# Designing a minibinder against a RelE/ParE family toxin

The target is a RelE/ParE family toxin from a type II toxin-antitoxin system in a Betaproteobacteria bacterium. The binding site spans two helices, a sheet and nearby loops, mixing hydrophobic patches with charged side chains.

Target sequence: MTRRVILRERAQNDLRSAFEWYESQRRGLGEAFLAAVGERLESIAAFPNANPVIWREMRRAIVSRFPYLVFYIPKAERIDVLAVLHHARNPADWPSR

Starting binder, 67 residues: VDPERMSPIARRLYEAPFYGVPYNDPDAVARDPDVNRLAAEFEEWLAEGRRLVGGSEEKFRAWLLAQ

The binder's first helix lies against the target's helices, a long loop follows the sheet's edge, and its second and third helices cover the sheet and adjoining loops. Each variant changes the template, the best binder so far, which is initially the starting design. All structures and binding outcomes here are computational estimates, and none has been measured.

## N24D + A28D

This pair is predicted to be harmless but no improvement, so the template stays. Both new loop aspartates form salt bridges with target Arg4. However, position 24 loses its hydrogen bond to the backbone of target Leu7, which may offset the gain.

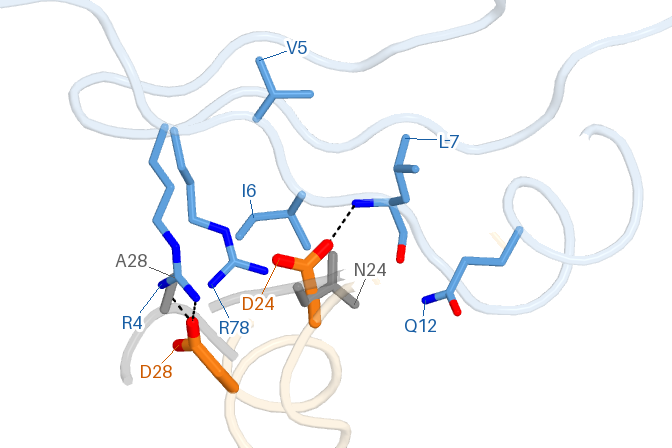
N24D + A28D near target Arg4, Ile6, Leu7 and Arg78, with old side chains gray, new ones orange and target residues blue. Throughout, dashed lines are the polar contacts of just the one model drawn; the discussion ignores those that don't recur across predictions.

## M6T + F42W

Predicted binding is weaker. Thr6 loses the methionine's contact with target Glu31. In the second helix, Trp42 keeps the phenylalanine's hydrophobic partners, target Trp55, Met58, Phe71, Leu82 and Ala83, and adds Leu85. Either change could be responsible.

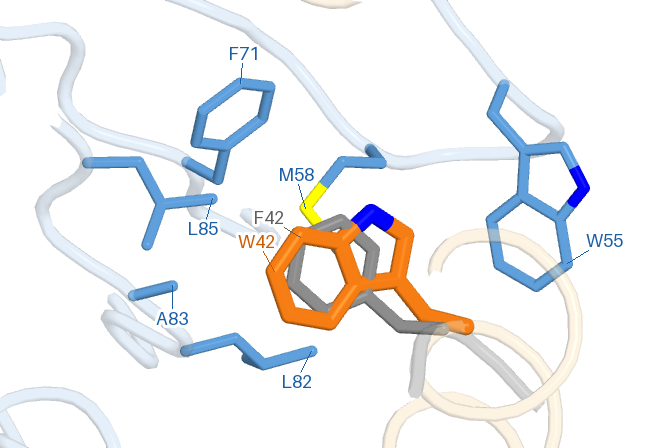
F42W among target Trp55, Met58, Phe71, Leu82, Ala83 and Leu85.

## A39P

This change is expected to hurt. Ala39 rests against target Leu82, whereas proline only grazes target Arg8, and binder Asn36 loses its hydrogen bond to that arginine. Proline lacks a backbone amide hydrogen and probably distorts the second helix.

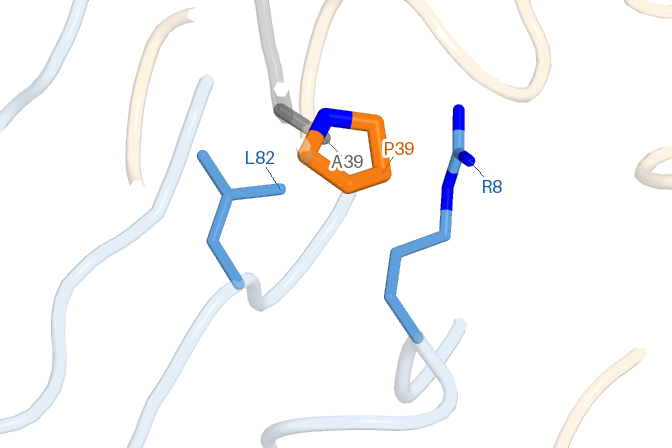
A39P near target Arg8 and Leu82.

## P8H + L46K

Predicted affinity is much lower. His8 only brushes target Glu42, where proline had no stable contact. Lys46 gives up leucine's packing against target Leu85 and puts positive charge near target Arg10. That repulsion is a plausible cause, though the changes are not separated.

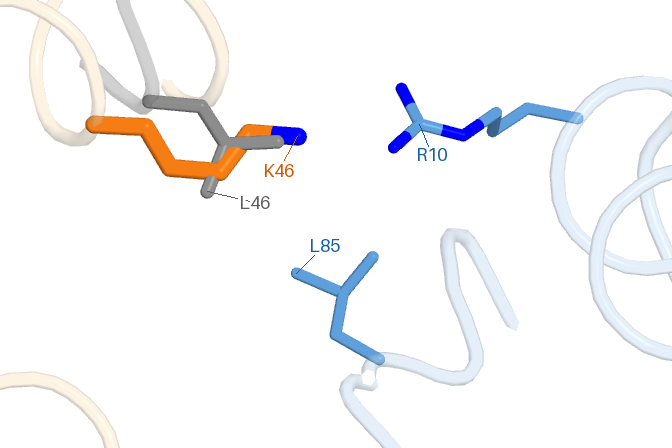
L46K near target Arg10 and Leu85.

## V35L

Predicted binding is about the same. Like valine, leucine in the second helix touches target Arg8 and Asp80, although it loses Lys75. The extra carbon seems to offer little among these charged neighbors.

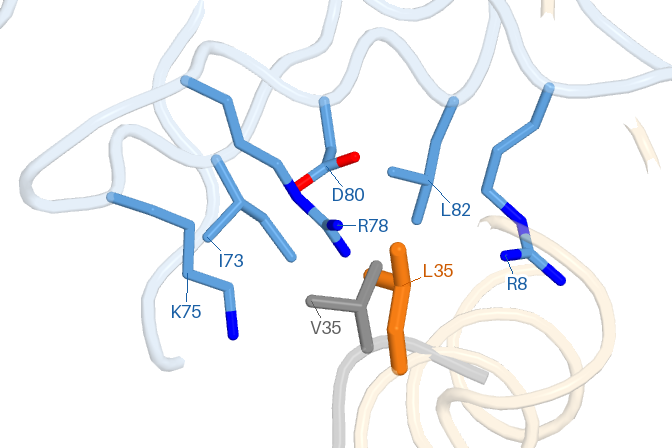
V35L near target Arg8, Lys75 and Asp80.

## I9F + L38D

Together these leave predicted affinity essentially unchanged. The binder shifts, and position 9 moves from target Gly38 and Glu42 to Leu34. Asp38 keeps leucine's contact with target Ile73 and forms a salt bridge with Lys75, but also approaches the like-charged Asp80. Gains and losses may cancel.

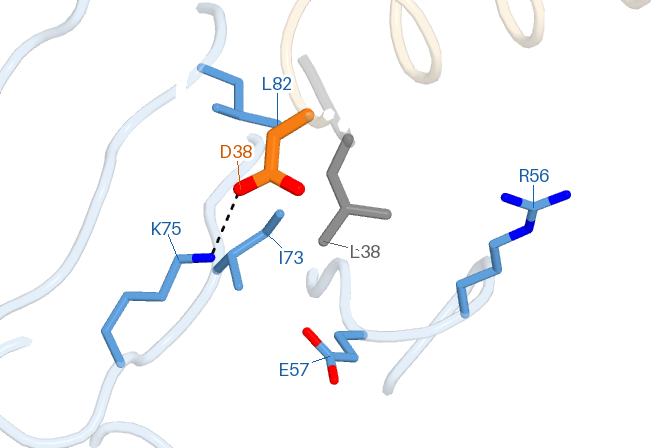
L38D near target Ile73 and Lys75.

## A10Q + A62S

The pair is predicted to be harmless, without benefit. In the first helix, Gln10 touches target Gly38 in place of Ala35, apparently an even trade. Position 62, in the third helix, has no lasting target contact as alanine or serine.

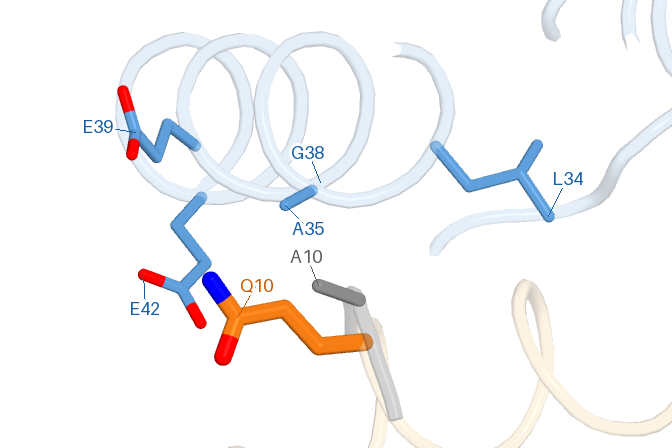
A10Q near target Ala35 and Gly38.

## L13V + E43A

This variant is about as good a predicted binder as the template. The shorter Val13 trades target Val37 and Leu41 for Leu34, so it still has a hydrophobic partner. Ala43 loses the salt bridge to target Arg10, suggesting that the bridge is dispensable in this combination.

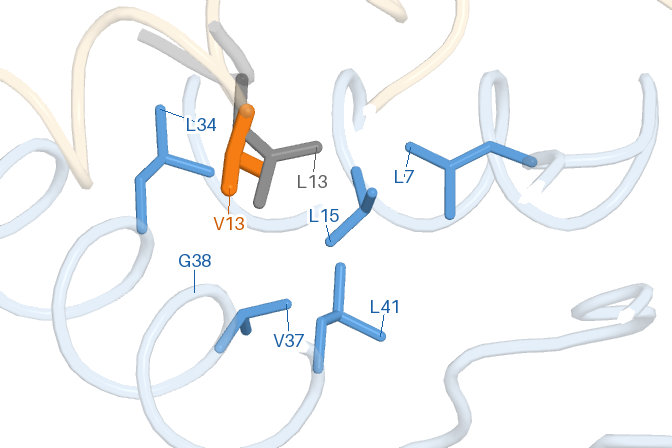
L13V near target Leu34, Val37 and Leu41.

## A10S + L64F

Predicted binding is far weaker, and the binder has no reliable modelled placement. In the template, Ala10 touches target Ala35, while Leu64 in the third helix fits against target Phe71 and Leu85. Position 10 tolerated glutamine, so crowding by the rigid Phe64 ring is the likelier, though unproven, explanation.

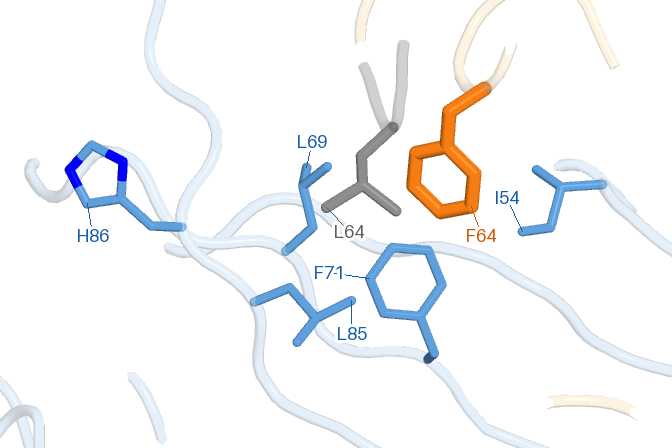
L64F near target Phe71 and Leu85.

## W45Y

This substitution is predicted to be harmful. Trp45, in the second helix, covers target Ile54 and Trp55, while tyrosine reaches only Trp55. Binder Phe42 and Leu64 also lose contacts, suggesting that the larger ring supports the surrounding hydrophobic cluster.

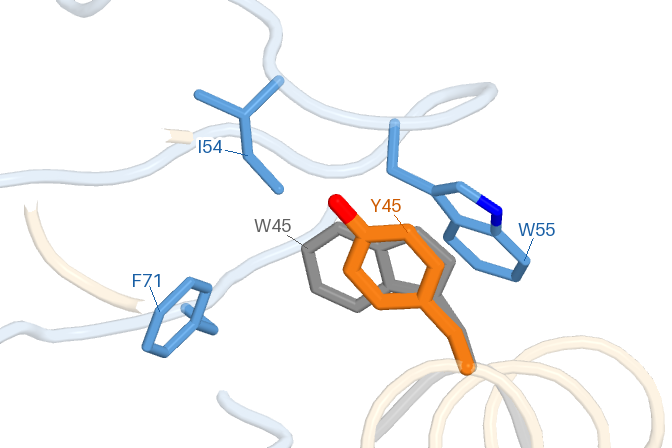
W45Y near target Ile54, Trp55 and Phe71.

## E41Y + L64R

Predicted affinity falls sharply, and no dependable complex emerges. Tyrosine cannot reproduce the salt bridge from Glu41 to target Arg56, and arginine brings charge to a position that faced hydrophobic target Phe71 and Leu85. Either could be costly.

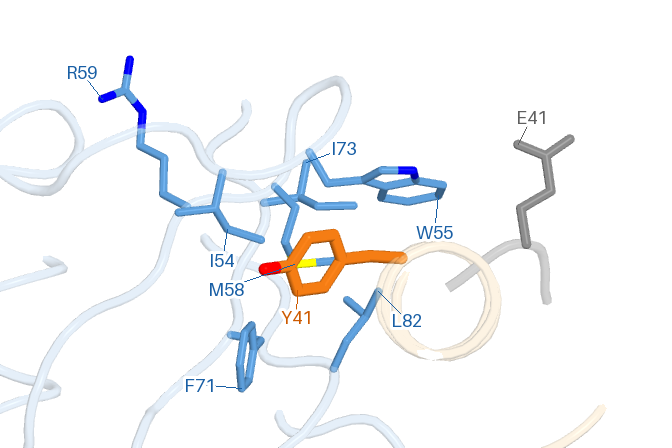
E41Y near target Trp55, Met58 and Ile73, with the variant laid onto the earlier design's pose.

## A66V

The change is expected neither to help nor to hurt. Near the end of the third helix, alanine and valine both just skim target Arg60, so the added bulk has little to engage.

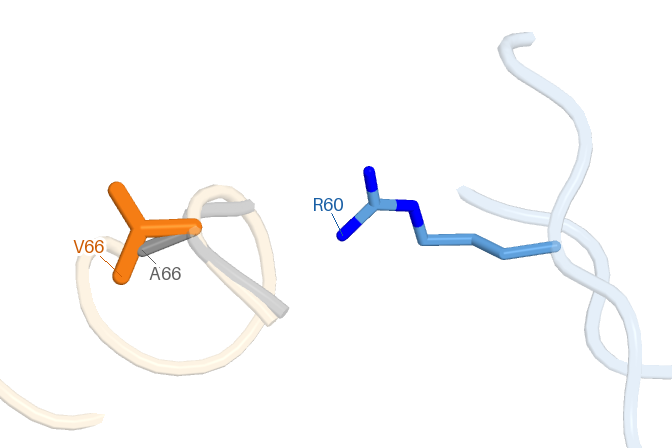
A66V beside target Arg60.

## N24Q + F42Y

This is a much poorer predicted binder, with an uncertain position on the target. Glutamine lengthens a side chain that hydrogen-bonded to the backbone of target Leu7. Tyrosine adds a hydroxyl where Phe42 sat among hydrophobic target residues, and burying that group could be unfavorable. Their separate effects are unknown.

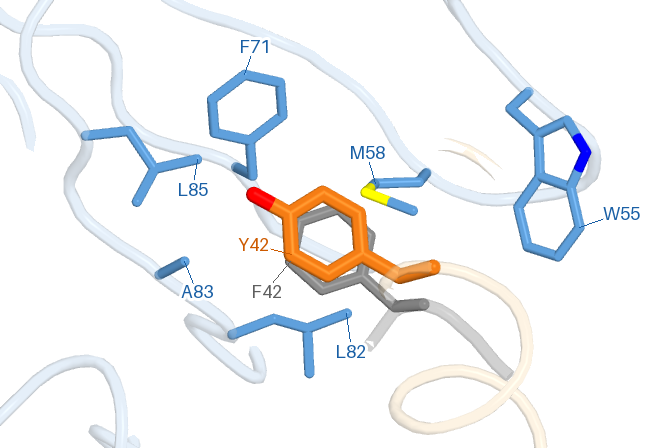
F42Y among target Trp55, Met58, Phe71 and Leu82.

## E43L + Q67N

The pair is expected to hurt badly, and no convincing binding mode is found. Leucine removes the salt bridge to target Arg10, but so did the tolerated alanine. The terminal Gln67 only lightly touched target Ile54 and Arg60. These contacts do not explain so large an effect.

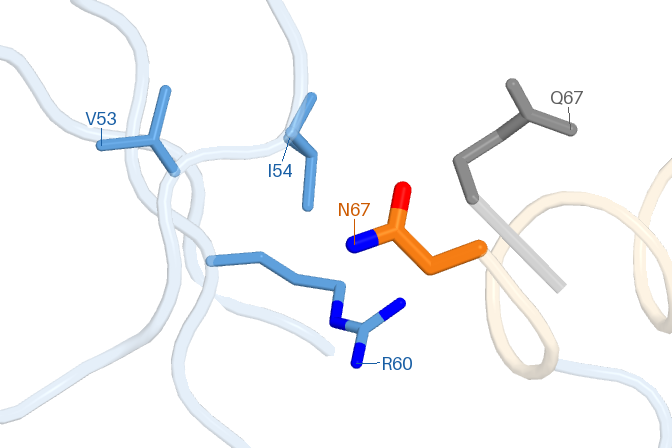
Q67N near target Ile54 and Arg60.

## L64M

Predicted binding is weaker. Methionine retains the backbone hydrogen bond to target Arg60 and the packing against Leu85, but loses Phe71. That contact also vanished in some harmless variants, so leucine's branched shape may matter more than any single contact.

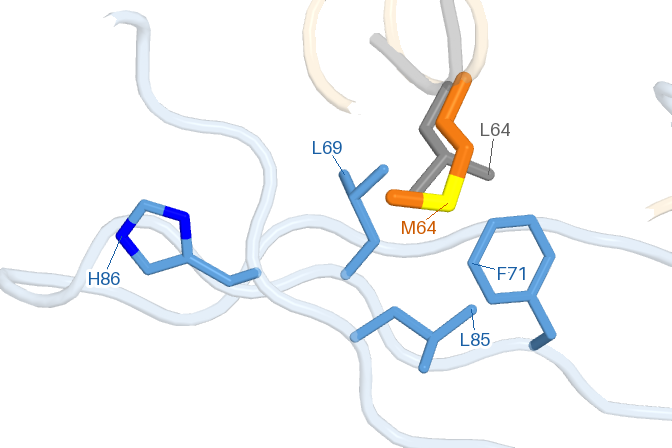
L64M near target Phe71 and Leu85.

## I9V + L46K

This combination is predicted to be very harmful, leaving no trustworthy pose. Valine shortens a side chain that touched target Gly38 and Glu42, while lysine again replaces a hydrophobic partner of target Leu85. Both variants containing Lys46 fare poorly, which casts suspicion on it without isolating it.

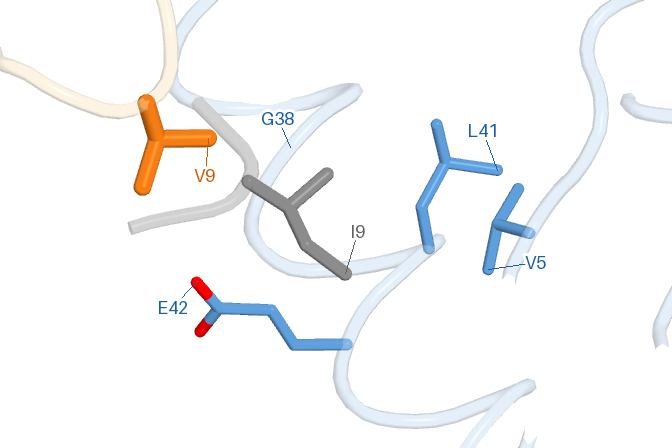
I9V near target Gly38 and Glu42.

## P17I

Predicted affinity is higher, and this variant becomes the template. Pro17, in the first helix, had no persistent target contact. Isoleucine packs against target Gln12, Leu15, Arg16 and Leu34, and its backbone hydrogen-bonds to Arg16. It probably fills unused hydrophobic surface between the target's helices, and removing proline may also relax the binder's helix.

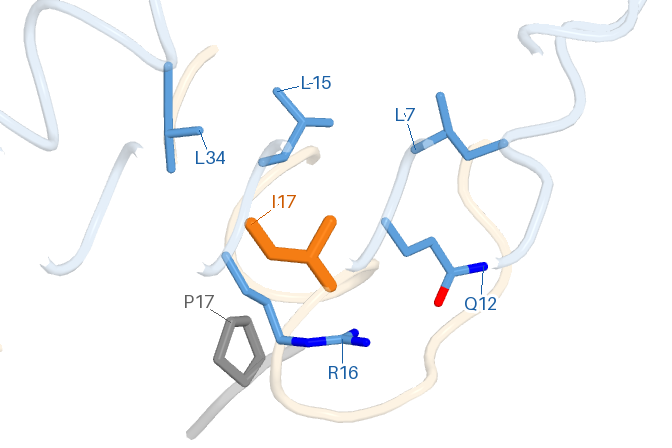
P17I near target Gln12, Leu15, Arg16 and Leu34, with the old binder laid onto the new pose.

## F42W

Made alone on the Ile17 template, this change is expected to hurt and is not kept. Tryptophan retains target Met58, Phe71, Leu82 and Ala83 and adds Trp55, but binder Leu46 loses target Leu85. The bigger ring may disturb neighboring packing, so touching more residues need not mean fitting better.

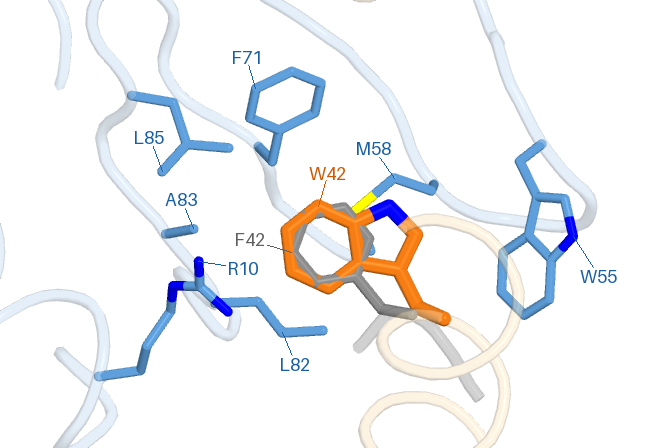
F42W among target Trp55, Met58, Phe71, Leu82 and Leu85.

## N24D + A28D

On the Ile17 template, the pair is predicted to be helpful and is carried forward. Asn24 here touches target Arg4 and hydrogen-bonds to the backbone of Val5, and aspartate preserves both interactions. Where Ala28 made only glancing contacts, Asp28 forms a salt bridge with target Arg4 and a backbone hydrogen bond to Arg78.

These same changes were neutral on the starting design. The difference may be that the loop now gains a salt bridge without sacrificing the hydrogen bond at position 24, though neither aspartate is tested alone.

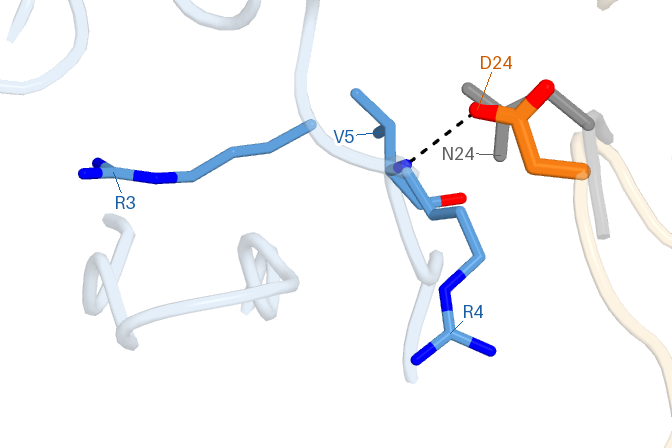
N24D near target Arg3, Arg4 and Val5.

## The final design

The best design carries P17I + N24D + A28D. It is a far better predicted binder than the start, with a confidently modelled interface.

Final sequence: VDPERMSPIARRLYEAIFYGVPYDDPDDVARDPDVNRLAAEFEEWLAEGRRLVGGSEEKFRAWLLAQ

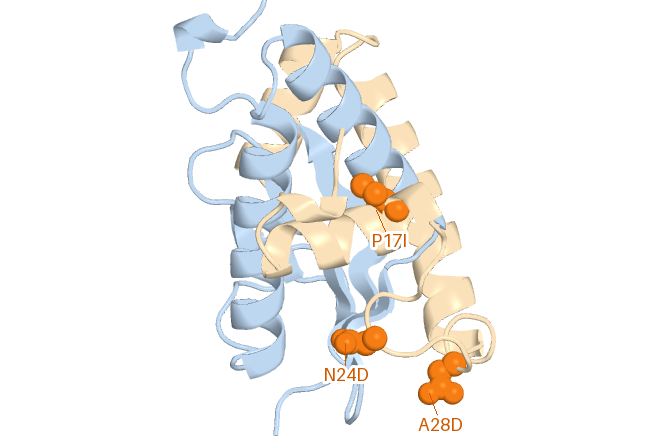
The final complex, with the target pale blue, the binder pale orange and side chains that differ from the start as orange spheres.

## What this target wants from a binder

The predictions favor closely fitted hydrophobic side chains over the target's sheet and adjoining loop. That means binder Phe42 against target Met58, Phe71 and Leu82, Trp45 over target Ile54 and Trp55, and Leu64 against target Phe71 and Leu85. Even similar replacements weaken predicted binding at all three positions. Binder Leu46, beside target Leu85, also looks best left hydrophobic.

On the target's helices, the predictions favor a branched hydrophobic residue, isoleucine, at binder position 17, reaching target Leu15 and Leu34. With it in place, they favor aspartates at binder positions 24 and 28, beside the positively charged target Arg4. Binder positions 35 and 66 tolerate slightly larger side chains without predicted gain.

The clearest things to avoid are proline at binder position 39, tryptophan at 42, tyrosine at 45 and methionine at 64. On evidence from paired changes only, the predictions also disfavor lysine at 46, tyrosine at 42, and phenylalanine or arginine at 64.